Engineer: A leucine in a loop of our target, an EfeO-type cupredoxin-like domain-containing protein from bacteria, is contacted by both chains of an antibody Fv.

The target is: MSMKTAAVMCLSMLCGCAGLPRESQEPTVERLDEHGVEVRVLLVEAGSTLRFLNADARPHQIYSNDCGELSSTLLNPGDSYSTRLGAGPKTCHFQDLLAPLSSGYSGTLKVHNPVEVRGGLAEFRLGDG

The starting Fv is: VH: QVQLQESGPGLVKPSETLSLTCTVSGFFKKKNLWHWVRQAPGKGLEWLGVILANGRTYYNTPFTSRLTISVDTSKNQFSLKLSSVTAADTAVYYCARMEFPAIEHWGQGTLVTVSS VL: EIVLTQSPDFQSVTPKEKVTITCRASQSVGYDLHWYQQKPDQSPKLLIKHVDELASGIPSRFSGSGSGTDFTLTINSLEAEDAATYYCQQASPSQITFGQGTKLEIK

Predicted structure:
Amino acid sequence: MSMKTAAVMCLSMLCGCAGLPRESQEPTVERLDEHGVEVRVLLVEAGSTLRFLNADARPHQIYSNDCGELSSTLLNPGDSYSTRLGAGPKTCHFQDLLAPLSSGYSGTLKVHNPVEVRGGLAEFRLGDG
Amino acid sequence: QVQLQESGPGLVKPSETLSLTCTVSGFFKKKNLWHWVRQAPGKGLEWLGVILANGRTYYNTPFTSRLTISVDTSKNQFSLKLSSVTAADTAVYYCARMEFPAIEHWGQGTLVTVSS
Amino acid sequence: EIVLTQSPDFQSVTPKEKVTITCRASQSVGYDLHWYQQKPDQSPKLLIKHVDELASGIPSRFSGSGSGTDFTLTINSLEAEDAATYYCQQASPSQITFGQGTKLEIK
């Protein structure tokens, strides 16, 4: 993974540097193989991209009753399905429509909101107050 | 806590359609799977099928031509129809909720007798 | 179709004995193997999920073991209330199968 040079930027929870844009996150990848999903509980950021990769020799299809952005077409071997996550905080449950009874092909996303960065906010927060 | 209650006629004539409804008290969670299982007198458990909250169904293979499972999420109910019944369909019918990976909640069961 | 074969079909046992019930799958089911208890005139009750995980409220005298095709339910010190029929159950991607059942009676 490419190294991000954050050492010049603010290291606190509240970055005071000139309001630099948040760095783009790499897509989180959830792999499906013959044993199931790779990670059963994923922690993901709202607005980020989640990619499901079918690394199995069988077809799969991602579905969620509680999060509409989790709804793929048929994924043949080697196919990917990418989706942008909606607003959080929320918990999304997904399953595989082609393997709905297998305990290994379902999972949970815990969608958290992005951490906001506010330039000079310590001083401004007191003044807004 | 979930409770499931089967309802429907206890007596059905041969060649007719057996129709049952399961009423779910408590939360009708979207991630759960809703099953029908039956048990002929003195026999073991036989899985009939399952319905997801979005209406998609999966049936035990020998029943695919006769079985319909449906859901009404606005009423917290799911239903079973089994067409062209014979005496071999006499059984206690259970509705049940699966919370991955297993069927954790079962109704009390209702006996349906197929007889002239 | 995956067939689950339980052994024995029936066993008459004395309280405090150790009881072992087996379940053999016609092909590998991995860890998608669960056990249910059904007392006379009652609904089935989940006993063990994923081979060896006791369901909520199940006494520790019950345990499960096995993998792949061969699975065992053990009752370490049988109590009179354990008189019941026991079923193993597997889940393939789109099908569920139960074993034929093992009936335990107390002498």

How do they meet?

Analyst: All structures and effects here come from computation rather than experiment. H: and L: mark the antibody's heavy and light chains, each numbered sequentially, and unprefixed residues are the target's. That leucine, Leu101, lies against H:Trp47, H:Met98, H:Phe100, L:Ala91 and L:Ile96. The heavy chain also covers Pro100, while the light chain hydrogen-bonds to Ser103.

Engineer: What does L:Ser94Thr do in CDR-L3?

Analyst: It is predicted to strengthen binding and becomes the running best. Serine only grazes Leu101, whereas threonine also brushes Leu98 and Pro100. Its extra methyl may suit this nonpolar patch, though such faint contacts explain little.

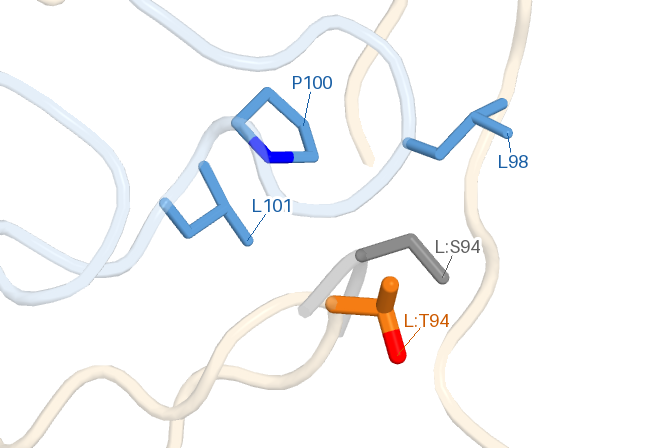
L:Ser94Thr beside Leu98, Pro100 and Leu101, with the old side chain gray, the new one orange and target residues blue. The close-ups each come from a single predicted structure, whose polar contacts are dashed; the text goes by what most predictions agree on, which may be fewer bonds.

Engineer: And H:Tyr58Trp, in CDR-H2?

Analyst: That mutant ranks lower, so tyrosine stays. Tyrosine rests on Pro100 and hydrogen-bonds to the Leu97 backbone. Tryptophan touches Pro100 and Leu98 but lacks that bond, a loss that may outweigh even the new contacts L:Tyr31 makes with Arg40 and Ser103.

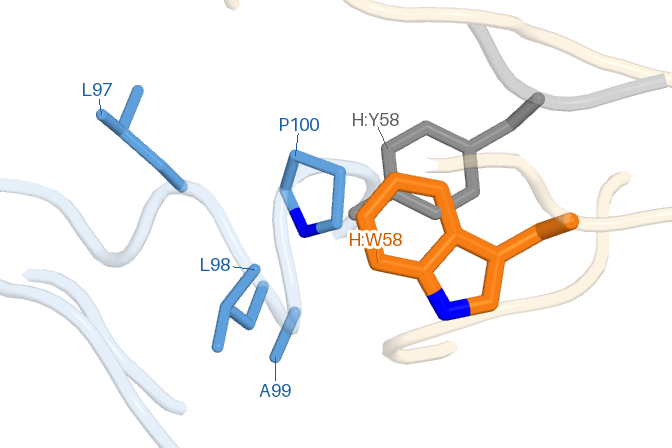
H:Tyr58Trp with Leu97, Leu98, Ala99 and Pro100.

Engineer: What about H:Met98Gly, in CDR-H3?

Analyst: It is predicted to be severely damaging and is dropped. Methionine lies against Leu101, and glycine has no side chain to do so. The mutant cannot be placed reliably on the target, so lost packing or a loosened loop is only a guess.

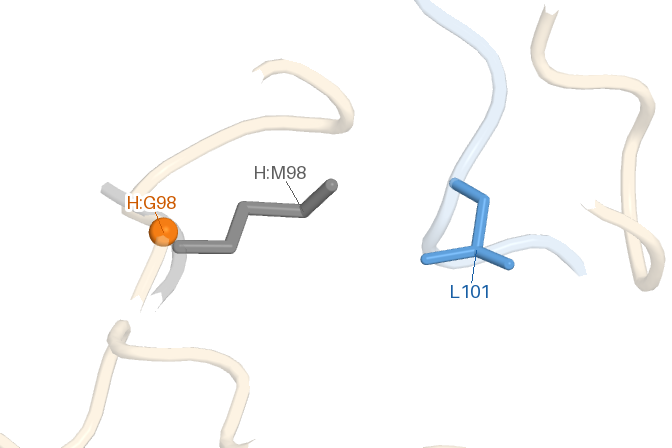
H:Met98Gly near Leu101, with the mutant overlaid on the earlier design's pose.

Engineer: Suppose H:Tyr58Leu comes with L:Asp32Thr in CDR-L1?

Analyst: The modelled interface deteriorates, and neither is kept. Leucine touches Pro100 and Leu101 but cannot hydrogen-bond to Leu97. Threonine stays against Ser102 and Ser103, yet trades aspartate's hydrogen bonds with them for bonding to the Gly104 backbone. H:Met98 also loses Leu101. The lost polar contacts may matter, but the blame cannot be divided between the edits.

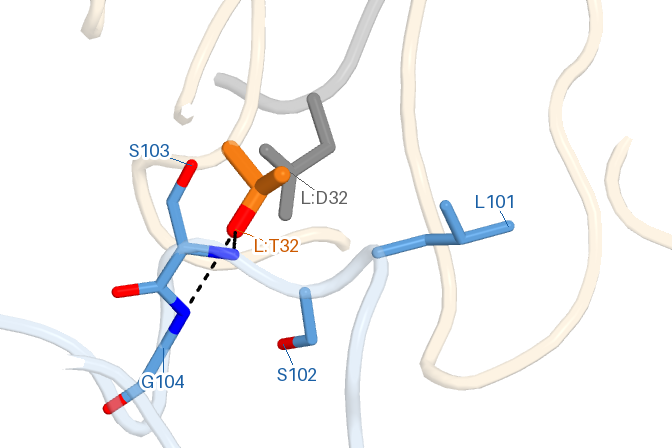
L:Asp32Thr with Leu101, Ser102, Ser103 and Gly104.

Engineer: How does L:Gln95Thr fare in CDR-L3?

Analyst: It is predicted to be tolerated, without gain, so glutamine remains. Either side chain only skims Leu101, which suggests that shortening this polar residue changes little for the target.

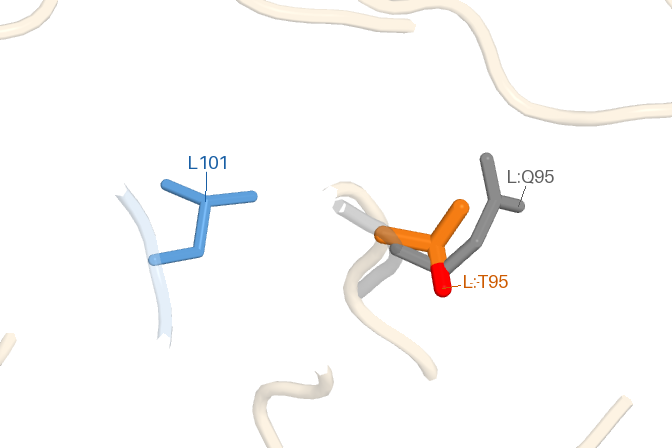
L:Gln95Thr next to Leu101.

Engineer: And L:Gly30Asp, in CDR-L1?

Analyst: It ranks about level with the running best and is not adopted. Glycine has no consistent target contact, while aspartate forms a salt bridge with Arg40. The cost of drawing both charges away from water may cancel their attraction.

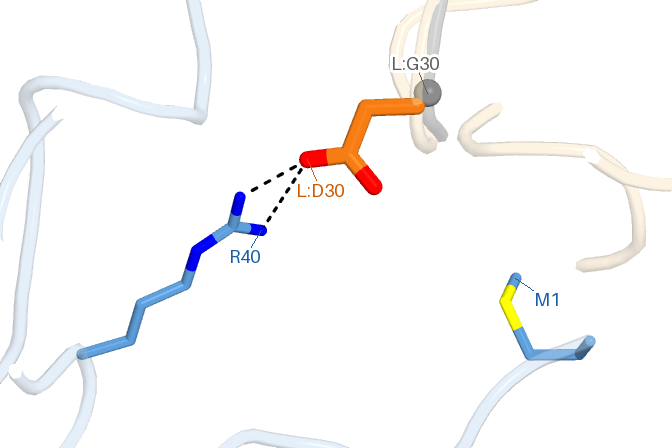
L:Gly30Asp with Met1 and Arg40.

Engineer: What happens with H:Lys31Leu, in CDR-H1?

Analyst: The modelled interface improves, making this the running best. Lysine leans on Asn65, whereas leucine settles against Tyr63 and hydrogen-bonds to Asn65 through its own backbone. An aromatic ring is plausibly a good partner for this compact, uncharged side chain.

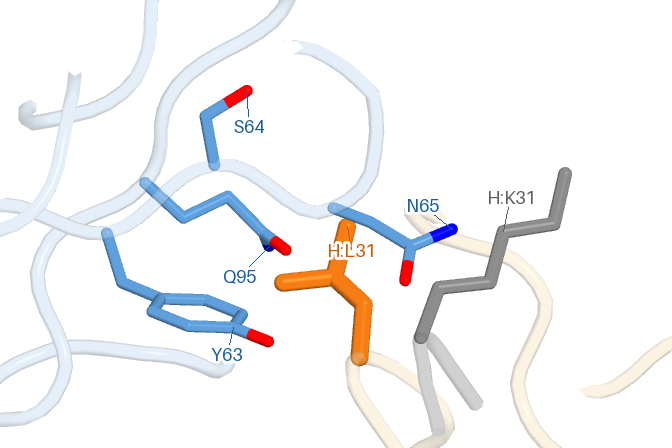
H:Lys31Leu with Tyr63, Ser64, Asn65 and Gln95.

Engineer: How about H:Leu52Glu, in CDR-H2?

Analyst: It is predicted to weaken binding, so leucine stays. Leucine covers Pro100, which glutamate hardly reaches, and a carboxylate is probably a poor match for that nonpolar ring. Hydrogen bonds from H:Tyr58 to Leu97 and from L:Pro93 to Leu101 also disappear, although H:Arg56 picks up the Leu97 backbone.

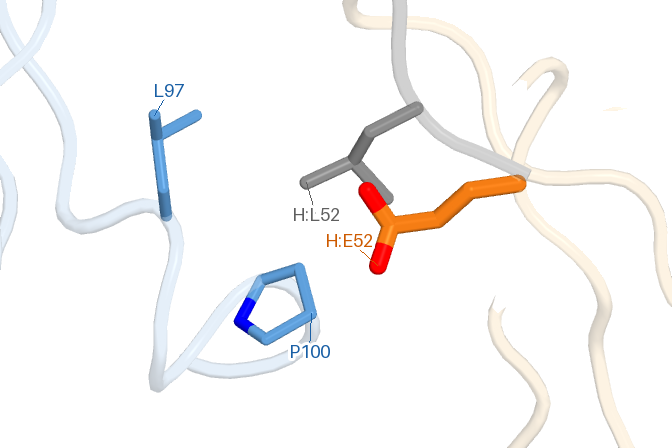
H:Leu52Glu beside Leu97 and Pro100.

Engineer: What if H:Tyr58Trp is paired with H:Pro101Phe in CDR-H3?

Analyst: The pair is predicted to be advantageous, and both edits enter the running best. Where proline makes no lasting contact, phenylalanine spreads across Gln95, Leu101, Ser102, Ser103 and Ser106. Tryptophan gives up the Leu97 hydrogen bond and covers Pro100 and Leu101. The antibody also shifts, bringing H:Lys29 onto Asn65 and H:Lys30 onto Tyr63 and Leu97, while H:Trp47 and H:Met98 draw away from Leu101. Since tryptophan alone ranks lower in an earlier background, the phenylalanine ring may drive the gain, but no mutant tests it separately.

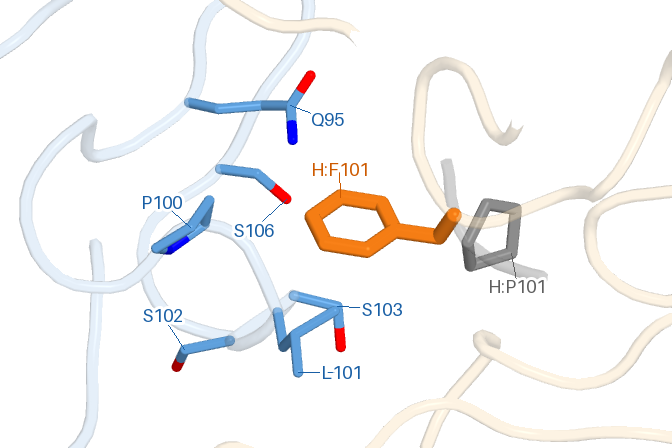
H:Pro101Phe with Gln95, Pro100, Leu101, Ser102, Ser103 and Ser106.

Engineer: What does L:Tyr31Asp do in CDR-L1?

Analyst: Predicted binding is essentially unchanged, and tyrosine stays. A glancing contact with Arg40 becomes a salt bridge, while H:Arg56 loses its bond to the Leu97 backbone. Again, pairing a charge with Arg40 brings no evident net benefit.

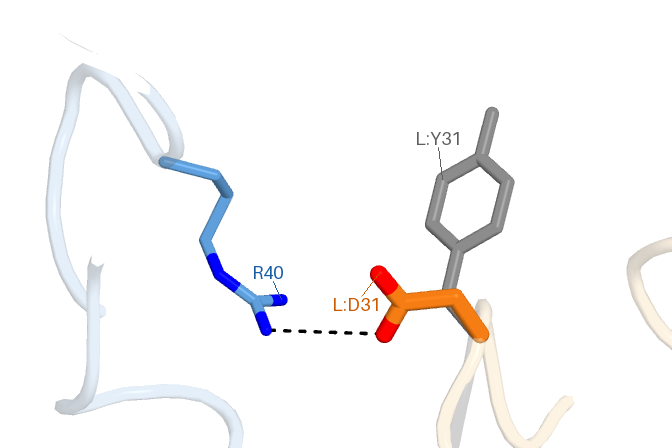
L:Tyr31Asp next to Arg40.

Engineer: And H:Lys30Ile, in CDR-H1?

Analyst: This edit is predicted to be tolerated but is not carried forward. Both residues lie against Tyr63 and Leu97, so lysine's hydrocarbon stem may already supply what isoleucine offers. Elsewhere, L:Asp32 gains hydrogen bonds to Ser103, and H:Phe100 leaves Ser106.

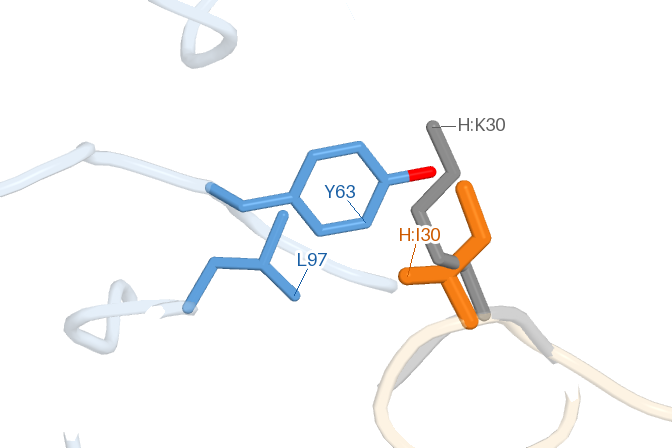
H:Lys30Ile with Tyr63 and Leu97.

Engineer: What about its neighbour, H:Lys29Ser?

Analyst: The mutant ranks lower and is set aside. Lysine reaches Asn65, but the shorter serine finds no regular partner. The antibody shifts, and despite some new contacts, H:Leu31 loses its backbone bond to Asn65, H:Lys30 leaves Leu97 and H:Leu33 leaves Leu101. The long side chain may help position the whole loop.

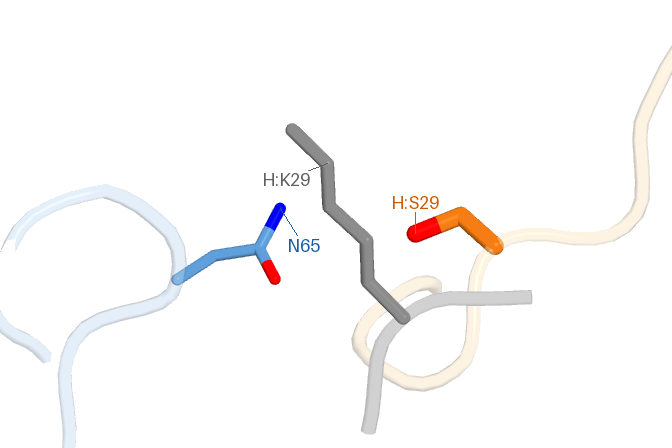
H:Lys29Ser beside Asn65.

Engineer: How do H:Phe100Met and H:Phe101Gln fare together in CDR-H3?

Analyst: The modelled interface holds about steady, and both phenylalanines remain in the running best. Methionine keeps His93 and Gln95 but loses Ser106. Glutamine gives up Gln95 and Leu101, keeps Ser102 and Ser103, and hydrogen-bonds to Ser106. With L:Asp32 also bonding to Ser103, polar contacts may compensate for the lost ring surface.

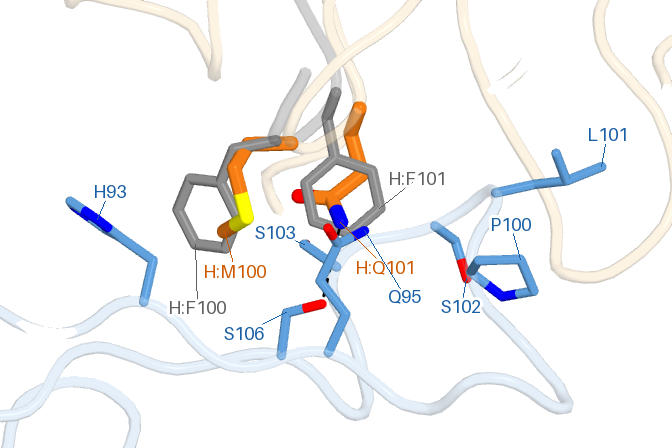
H:Phe100Met and H:Phe101Gln with His93, Gln95, Leu101, Ser102, Ser103 and Ser106.

Engineer: And H:Met98Leu, in the same loop?

Analyst: It is predicted to weaken binding greatly, so methionine stays. By now methionine merely brushes Leu101, and leucine has no persistent target contact. The other changes resemble those of the neutral H:Lys30Ile mutant, so contacts do not explain the drop. Given the glycine result, methionine's long, unbranched chain may support the antibody's own loop structure.

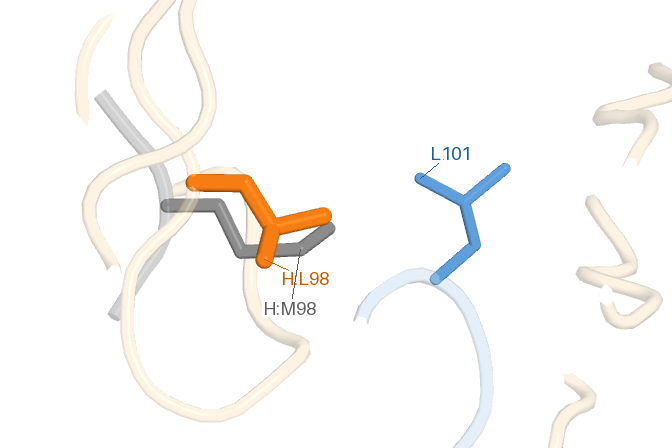
H:Met98Leu near Leu101.

Engineer: What does L:Pro93Arg do in CDR-L3?

Analyst: It ranks about the same, and proline is retained. Proline touches Ser102, while arginine reaches Ala99 and the target's Arg58, placing like charges close together. Repulsion may offset the added contact. Changes elsewhere are mixed too, with H:Phe101 gaining Pro100 and H:Leu33 losing Leu101.

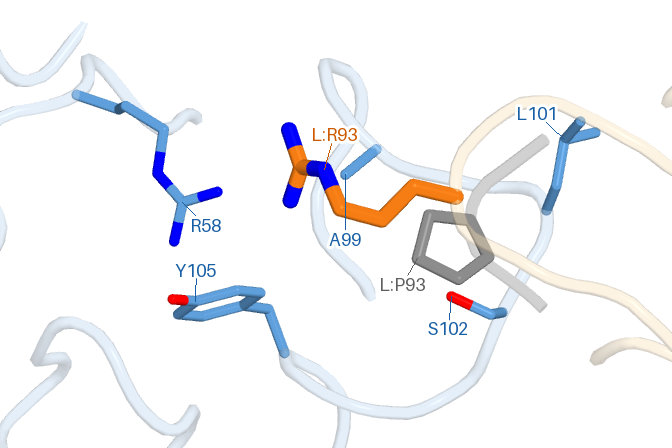
L:Pro93Arg with Arg58, Ala99, Leu101, Ser102 and Tyr105.

Engineer: Which design is best overall?

Analyst: The one carrying L:Ser94Thr, H:Lys31Leu, H:Tyr58Trp and H:Pro101Phe. It ranks far higher than the start, with moderate confidence in its predicted interface.

Its sequence is: VH: QVQLQESGPGLVKPSETLSLTCTVSGFFKKLNLWHWVRQAPGKGLEWLGVILANGRTWYNTPFTSRLTISVDTSKNQFSLKLSSVTAADTAVYYCARMEFFAIEHWGQGTLVTVSS VL: EIVLTQSPDFQSVTPKEKVTITCRASQSVGYDLHWYQQKPDQSPKLLIKHVDELASGIPSRFSGSGSGTDFTLTINSLEAEDAATYYCQQASPTQITFGQGTKLEIK

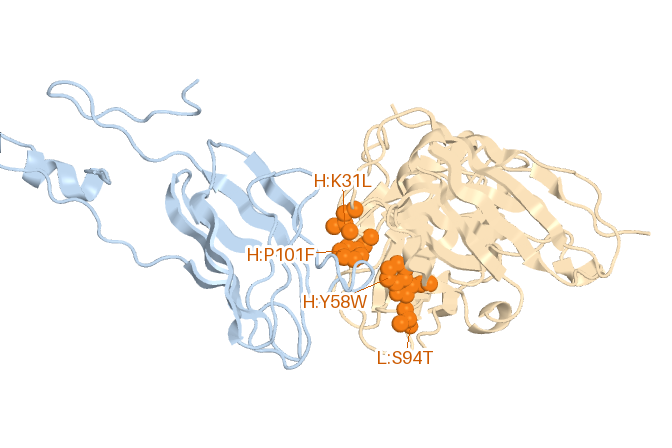
The final complex, with the target pale blue, the binder pale orange and side chains that differ from the start as orange spheres.

Engineer: So what does this target want from a binder?

Analyst: The predictions favor nonpolar cover for Pro100 and Leu101, supplied by H:Leu33, H:Val50, H:Leu52, H:Trp58 and H:Phe101, along with threonine over serine at L:94. The tryptophan is favored only in the design that also gains H:Phe101. Across His93, Gln95 and the nearby serines, H:Phe100 and H:Phe101 serve well, though a methionine and glutamine pair does comparably. Around Tyr63, Asn65 and Leu97, the predictions favor H:Leu31, the reach of H:Lys29, and either lysine or isoleucine at H:30.

They also favor keeping H:Met98, however little target it touches. They disfavor glycine or leucine there, glutamate at H:52, serine at H:29, and combining H:Leu58 with L:Thr32. Salt bridges to Arg40 bring no predicted gain.